Mutations in a nanobody designed against a DUF600 family protein

The target was a DUF600 family protein from Anaeromicropila populeti.

Target sequence: MVKESRLSKFYKDIAEKVDSIIPVEWSQLAVYAEIEEKASVSFYFYSTYDSKIYECYSIPKEFGVSEEEYQSIMEDLLDLNSSMREEFIEEEEKPFTKYVFLLDSKWNYKMEFKYAKDDEESNLERVLLWEWEDFD

Starting nanobody, numbered sequentially: QVQLVESGGGLVQAGGSLRLSCAASGISIEDLIMAWYRQDPGKQRALVARIVTSGNINYDDSVKGRFTISRDNAKNTVHLQMNSLKPEDTAVYYCNAHDFDLQEDYWGQGTQVTVSS

Structure prediction before any mutation:
């Protein structure tokens, strides 16, 4: 069994990487990842600067962050996700294939792991349909 | 026994400066998210500045460019440099430590800052 204290270190590292590339004040963010046949990570955040929701891919164009810096952070997130999943394998625990990680501006979080053959719901639809409980 | 102790508050004229300090004991701040909050009478505490473990900093818009938060992990202290003070900066200022792993908060006793016009 993967210890919660080891998992929370991964959660904090994910949160810090995402926060490092968001150049405006935000109130809520959600990270969505898949890691089985192909690895992918994306995130969305609610900007308090202009009261808009942004997807991660818009950060370079909307805020002038370099493409190199953006890609480096996204690669780091993929590496963190791989390392976190490896902890499950090393502990002989069924490894997740997807997750949703929610974070508010006070750095309270929720992590939800998903396992093989989960539904086809889009990342954006999941973020937009979920209400942000208790974090604001 | 975790303690956060604020110091450096006081009375200052508008346009002046103060430096608040927060000394932590019983816990290392290195892995904590540190912040300063202010409280006005009858209101809830409001964020002034936060510094996360990576070094990223968030400021309330009303203090950007005037206040600077910093941490010194070796001395286990956090500071708030308050420049160009205004009467509306008058409040009790609290040091906060947020433990991300436990999702727990520690608070200091508060220090009064009073800015006269």
């Amino acid at each position: 069994m993967v210890k919660e204290s080891r998992l929370s270190k991964f959660y904090k590292d994910i949160a810090e990487k995402v926060d490092s590339i968001i150049p405006v004040e935000w109130s809520q963010l959600a990270v969505y990842a898949e890691i089985e046949e192909k690895a992918s990570v994306s995130f969305y955040f609610y900007s308090t600067y202009d009261s808009k929701i942004y997807e991660c891919y818009s950060i370079p164009k909307e805020f002038g962050v370099s493409e190199e810096e953006y890609q480096s952070i996204m690669e780091d997130l993929l590496d963190l996700n791989s390392s976190m999943r490896e902890e499950f394998i090393e502990e002989e625990e069924k490894p997740f294939t997807k997750y949703v990680f929610l974070l508010d501006s006070k750095w309270n979080y929720k992590m939800e792991f998903k396992y093989a053959k989960d539904d086809e719901e889009s990342n954006l639809e999941r973020v937009l349909l979920w209400e942000w409980e208790d974090f604001d | 026994q975790v303690q956060l102790v604020e110091s450096g508050g006081g009375l200052v004229q508008a346009g002046g400066s103060l430096r608040l300090s927060c000394a932590a004991s019983g816990i290392s701040i290195e892995d904590l998210i540190m912040a300063w909050y202010r409280q006005d009478p009858g209101k809830q505490r409001a964020l002034v500045a936060r510094i996360v473990t990576s070094g990223n900093i968030n400021y309330d818009d009303s203090v950007k460019g005037r206040f600077t938060i910093s941490r010194d992990n070796a001395k286990n202290t956090v500071h708030l440099q308050m420049n160009s003070l205004k009467p509306e900066d008058t409040a009790v200022y609290y040091c906060n430590a947020h433990d991300f792993d436990l999702q727990e908060d520690y608070w200091g006793q508060g220090t009064q800052v009073t800015v006269s016009s």

All structures and outcomes described here were predicted by computation, and none was measured.

1. The D31S variant was predicted to bind neither better nor worse than the starting design, which remained the template. In CDR1, the backbone of D31 had hydrogen-bonded to target K12, whereas serine only grazed that lysine. The bond and the acidic side chain thus appeared to contribute little.

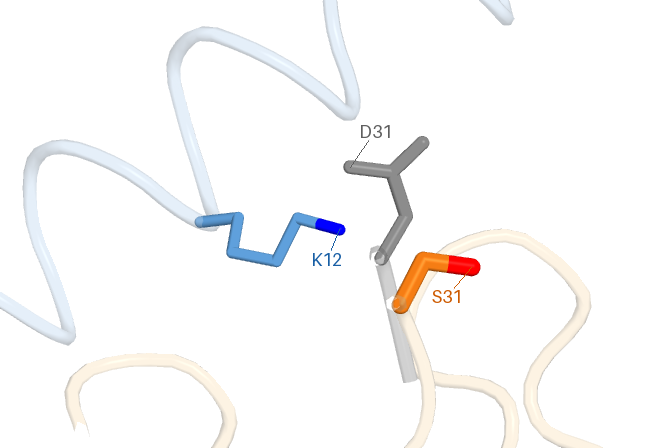
D31S beside target K12, with the old side chain in gray, the new one in orange and target residues in blue. Throughout, dashed lines are the polar contacts of just the one model drawn; some don't hold up in repeat predictions, and the text doesn't count them.

2. The predicted affinity conferred by F100Y/Q103K fell far below that of the template. In CDR3, F100 had packed against target Y11, K12, A15, W107 and Y109, while Q103 had rested on Y109 and hydrogen-bonded to its backbone. The variant could not be placed reliably on the target. Either a hydroxyl in a largely nonpolar site or the new positive charge might have been responsible.

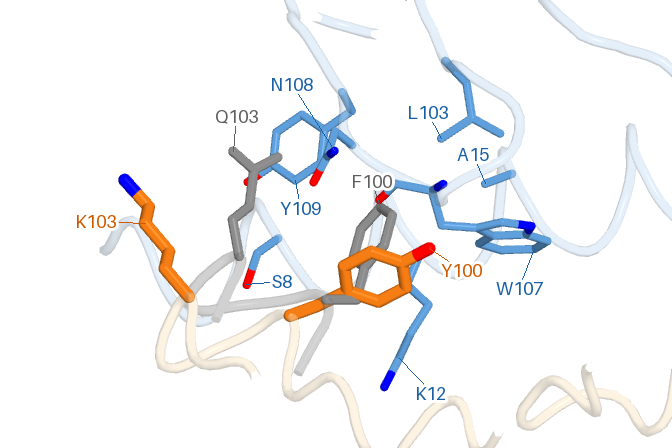
F100Y/Q103K laid onto the template's pose, near target K12, A15, W107 and Y109.

3. With R50Y, binding was expected to be better, and this design became the template. In CDR2, the arginine had hydrogen-bonded to the backbone of target S105. Tyrosine instead packed against target W107 and D19 and hydrogen-bonded to the aspartate, its ring and hydroxyl apparently suiting these adjacent aromatic and acidic partners. Binder V52 also gained packing against target E16, and the backbones of T53 and S54 formed hydrogen bonds to that glutamate.

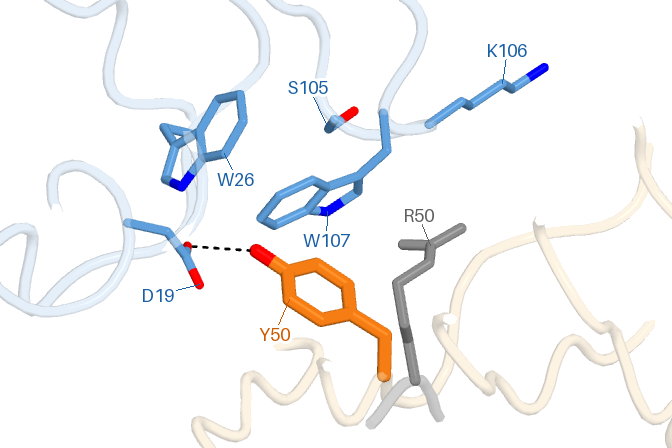
R50Y near target D19, W26, S105 and W107.

4. The Y50F/D101A variant looked, by prediction, like a much worse binder than the template. Phenylalanine lacked the hydroxyl through which Y50 had bonded to target D19, and alanine lacked the carboxylate through which D101, in CDR3, had bonded to target S8. No dependable binding arrangement emerged, and the two losses could not be weighed separately.

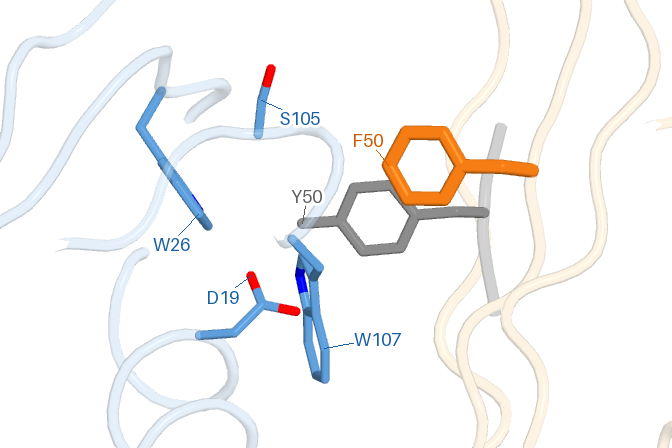
Y50F near target D19, W26 and W107.

5. The computed affinity of N58I trailed that of the template. The CDR2 asparagine had only brushed target D19, V24, E25 and W26, and isoleucine made similarly faint contact with D19 and I22. Elsewhere, binder H98 gained a hydrogen bond to the backbone of target K106, binder Q103 packed against target N108, and binder D61 no longer lay near the like charge of target E25. These changes did not explain the decline.

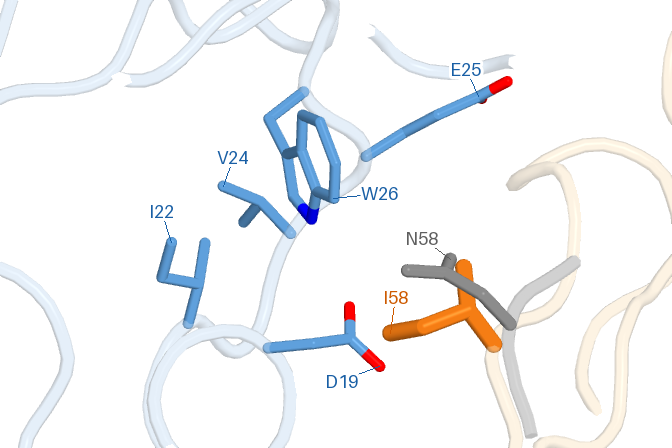
N58I near target D19, I22, V24, E25 and W26.

6. When T53A/S54N was introduced, the model indicated much poorer binding. Both original CDR2 residues had hydrogen-bonded through backbone and side chain to E16, on a helix of the target. A53 kept no consistent contact, and N54 merely packed against the glutamate. Dismantling this cluster of bonds around a carboxylate was the probable cause, although the share of each mutation was unknown.

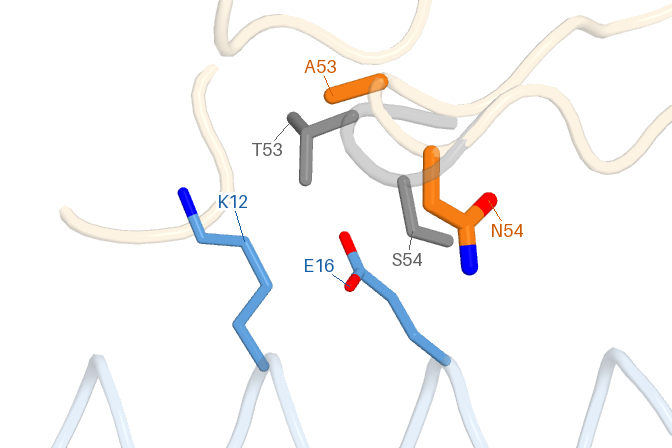
T53A/S54N beside target K12 and E16.

7. The T53Q/F100R variant was modelled as a far weaker binder than the template and had no reliable placement on the target. Glutamine replaced the short threonine that had bonded to target E16, while arginine brought a charge to the site where phenylalanine had lain among target Y11, K12, A15, W107 and Y109. Either could plausibly have disrupted the fit.

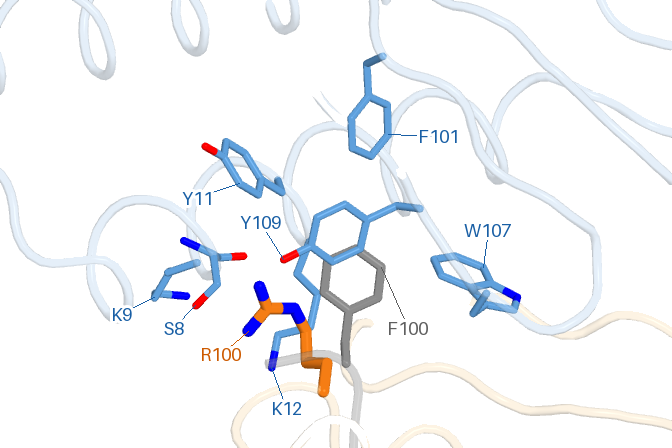
F100R laid onto the template's pose, near target Y11, K12, W107 and Y109.

8. The affinity predicted for Q103L was lower than the template's. The binder's glutamine had packed against target Y109 and hydrogen-bonded to the backbone of both W107 and Y109. Leucine preserved the packing but could form neither bond, suggesting that this target strand favored a polar partner for its exposed backbone.

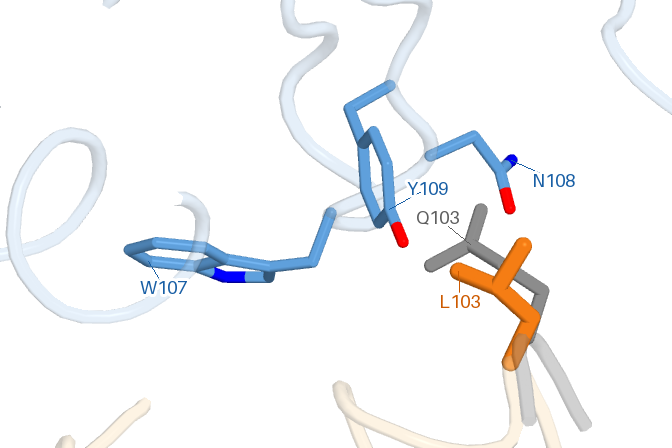
Q103L beside target W107, N108 and Y109.

9. With V52T/D101V, binding was predicted to improve, and both mutations entered the template. Threonine, similar in shape to valine, kept the packing against target E16 and W107 and added a hydrogen bond to E16. V101 still packed against target S8 but gave up the aspartate's hydrogen bond. Binder Y50 gained a bond to target W26, N56 bonded to the backbone of E16, and T53 packed against K12, while binder Q103 lost its bond to the Y109 backbone. The new hydroxyl offered a plausible explanation, but neither mutation was tested alone.

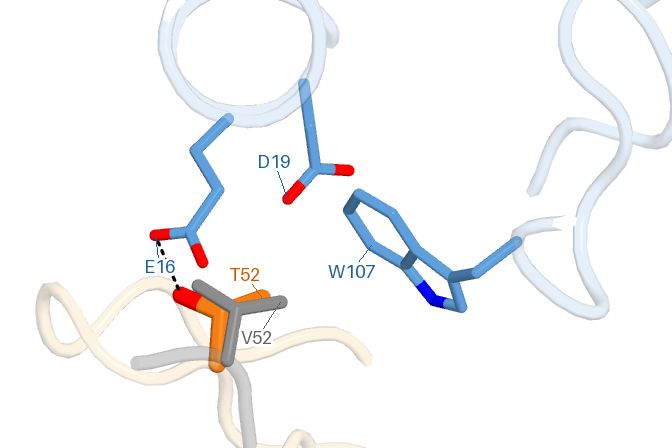
V52T near target E16, D19 and W107.

10. The T52L variant appeared in the model to be a much worse binder than the template. Leucine kept the contact with target W107 but neither bonded to nor packed against E16. Binder Y50 lost its hold on target D19, and D31 its backbone bond to K12, although binder Q103 gained contacts with N108 and the Y109 backbone. Since valine had been accommodated at position 52, leucine's greater bulk and different branching probably mattered along with the missing hydroxyl.

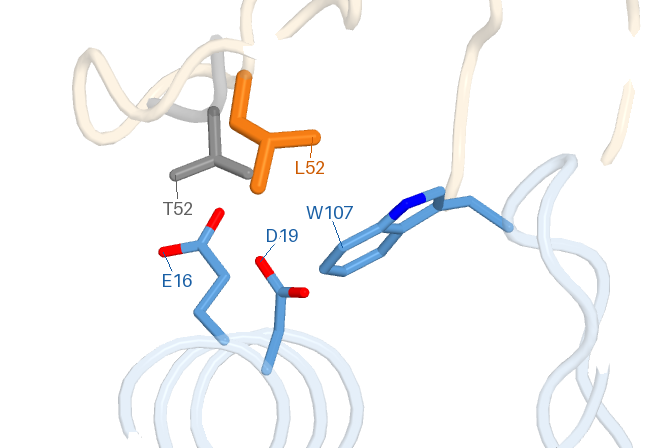
T52L near target E16, D19 and W107.

11. The predicted affinity conferred by S54L/N58I exceeded that of the template, and the pair was carried forward. L54 gave up serine's side-chain bond to target E16 but retained the backbone bond and packed against E16 and K17. Where asparagine had made only glancing contact, I58 now lay against the target loop at P23, V24 and E25. Binder L47, T53 and V101 gained packing against target E25, E16 and K9, respectively. Binder D61 was no longer close to E25, and H98 lost its bond to the W107 backbone. The broader nonpolar contact may have helped, but N58I alone had been unfavorable in design 5, so any benefit from it seemed to depend on the surrounding residues.

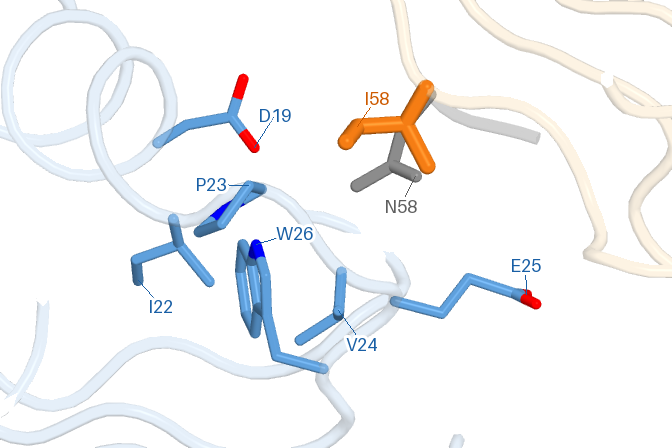
N58I near target I22, P23, V24 and E25.

12. Once T53I was made, expected binding was far poorer, and the complex could not be modelled with confidence. The threonine had packed against target K12 and E16 and bonded to E16 through both backbone and side chain. Isoleucine kept the branched shape but was larger and had no hydroxyl. This single mutation suggested that a small hydrogen-bond donor was needed here, consistent with designs 6 and 7.

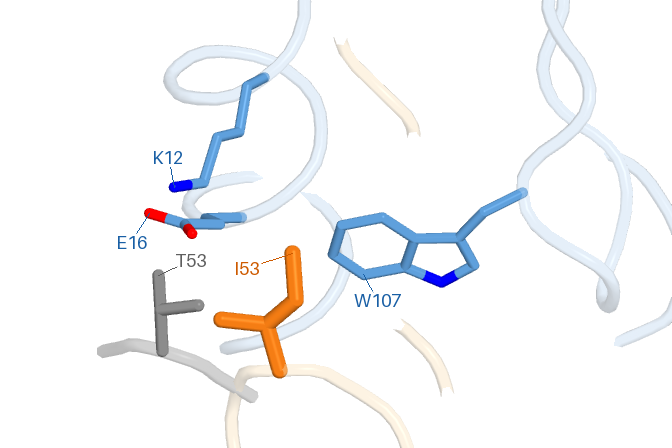
T53I near target K12, E16 and W107.

13. The L54Y/N56R variant was predicted to be a much weaker binder than the template. Tyrosine exchanged leucine's packing against target K17 for packing against S20, and hydrogen-bonded to D19 and the backbones of E16 and S20. Whereas N56 had simply rested on S20, arginine also formed a salt bridge with D19 and bonded to the backbones of D19, S20 and I22. Binder H98 regained its bond to the W107 backbone. However, binder T52 lost its bond and packing with E16, the backbone at position 54 no longer bonded to E16, and L47 lost contact with E25. The larger side chains may have made their new contacts at the expense of more valuable ones.

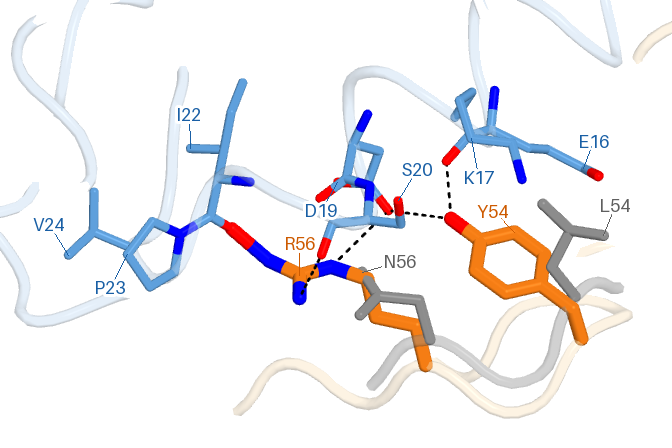
L54Y/N56R near target E16, K17, D19, S20 and I22.

14. The modelled affinity of Q103S fell short of the template's. Glutamine had bonded to the backbone of target W107 and packed against Y109, but serine scarcely reached Y109. Binder L47 also lost its packing against target E25. Together with Q103L, this implied that the position needed both length and a polar tip.

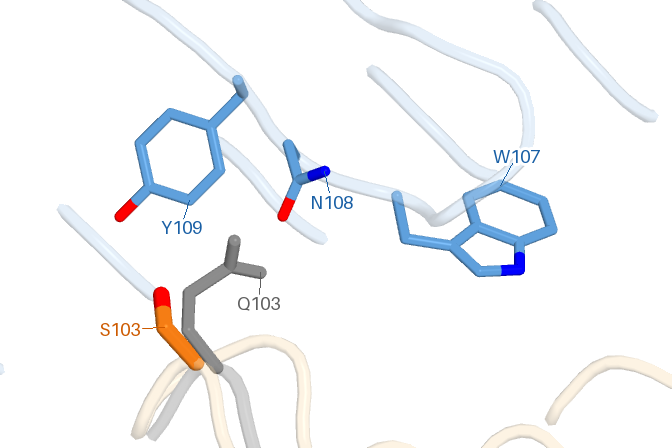
Q103S beside target W107, N108 and Y109.

15. With I33T/F100N, binding was expected to be far poorer, and no trustworthy pose was obtained. I33, in CDR1, had packed against target W107, and F100 against target Y11, K12, A15, L103, W107 and Y109. Both replacements were smaller and more polar, so they probably stripped hydrophobic cover from the tryptophan and its neighbors, though their separate effects were unresolved.

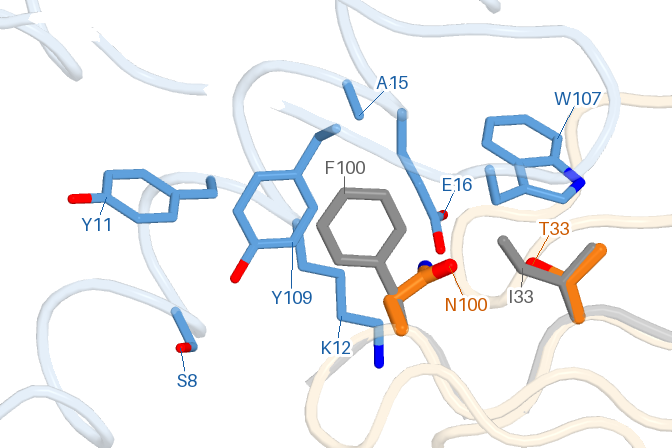
I33T/F100N laid onto the template's pose, near target Y11, K12, A15, W107 and Y109.

The best design overall was design 11, carrying R50Y/V52T/S54L/N58I/D101V. It had a confidently modelled interface and was predicted to bind far better than the starting nanobody.

Final sequence: QVQLVESGGGLVQAGGSLRLSCAASGISIEDLIMAWYRQDPGKQRALVAYITTLGNIIYDDSVKGRFTISRDNAKNTVHLQMNSLKPEDTAVYYCNAHDFVLQEDYWGQGTQVTVSS

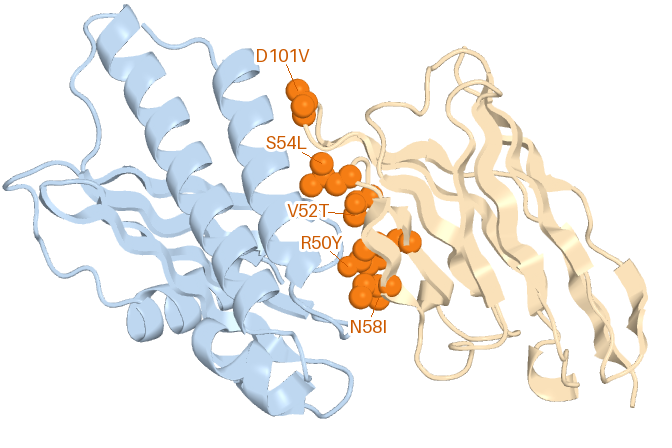
The final complex, with the target in pale blue, the binder in pale orange and side chains that differ from the start as orange spheres.

The predictions favored a binder that covered target W107 while hydrogen-bonding to the helix residues E16 and D19. Binder I33, Y50, T52, H98 and F100 surrounded the tryptophan, with F100 also lying against target Y11, K12, A15, L103 and Y109. Every design that replaced F100 fared far worse, although each carried a second mutation. Tyrosine at binder position 50 served both W107 and D19, compact threonines at 52 and 53 suited E16, and glutamine at 103 had the reach and polarity to bond to the target strand's backbone.

At the margins, the favored design placed nonpolar side chains at binder positions 54, 58 and 101, against target E16 and K17, the P23 to E25 loop, and S8 and K9, respectively. These were favorable only as parts of double mutations. Position 31 tolerated serine. The predictions argued against larger hydrophobic residues at 52 or 53, leucine or serine at 103, and the bulky pairing of tyrosine and arginine at 54 and 56, whose added polar contacts came with a looser hold on target E16.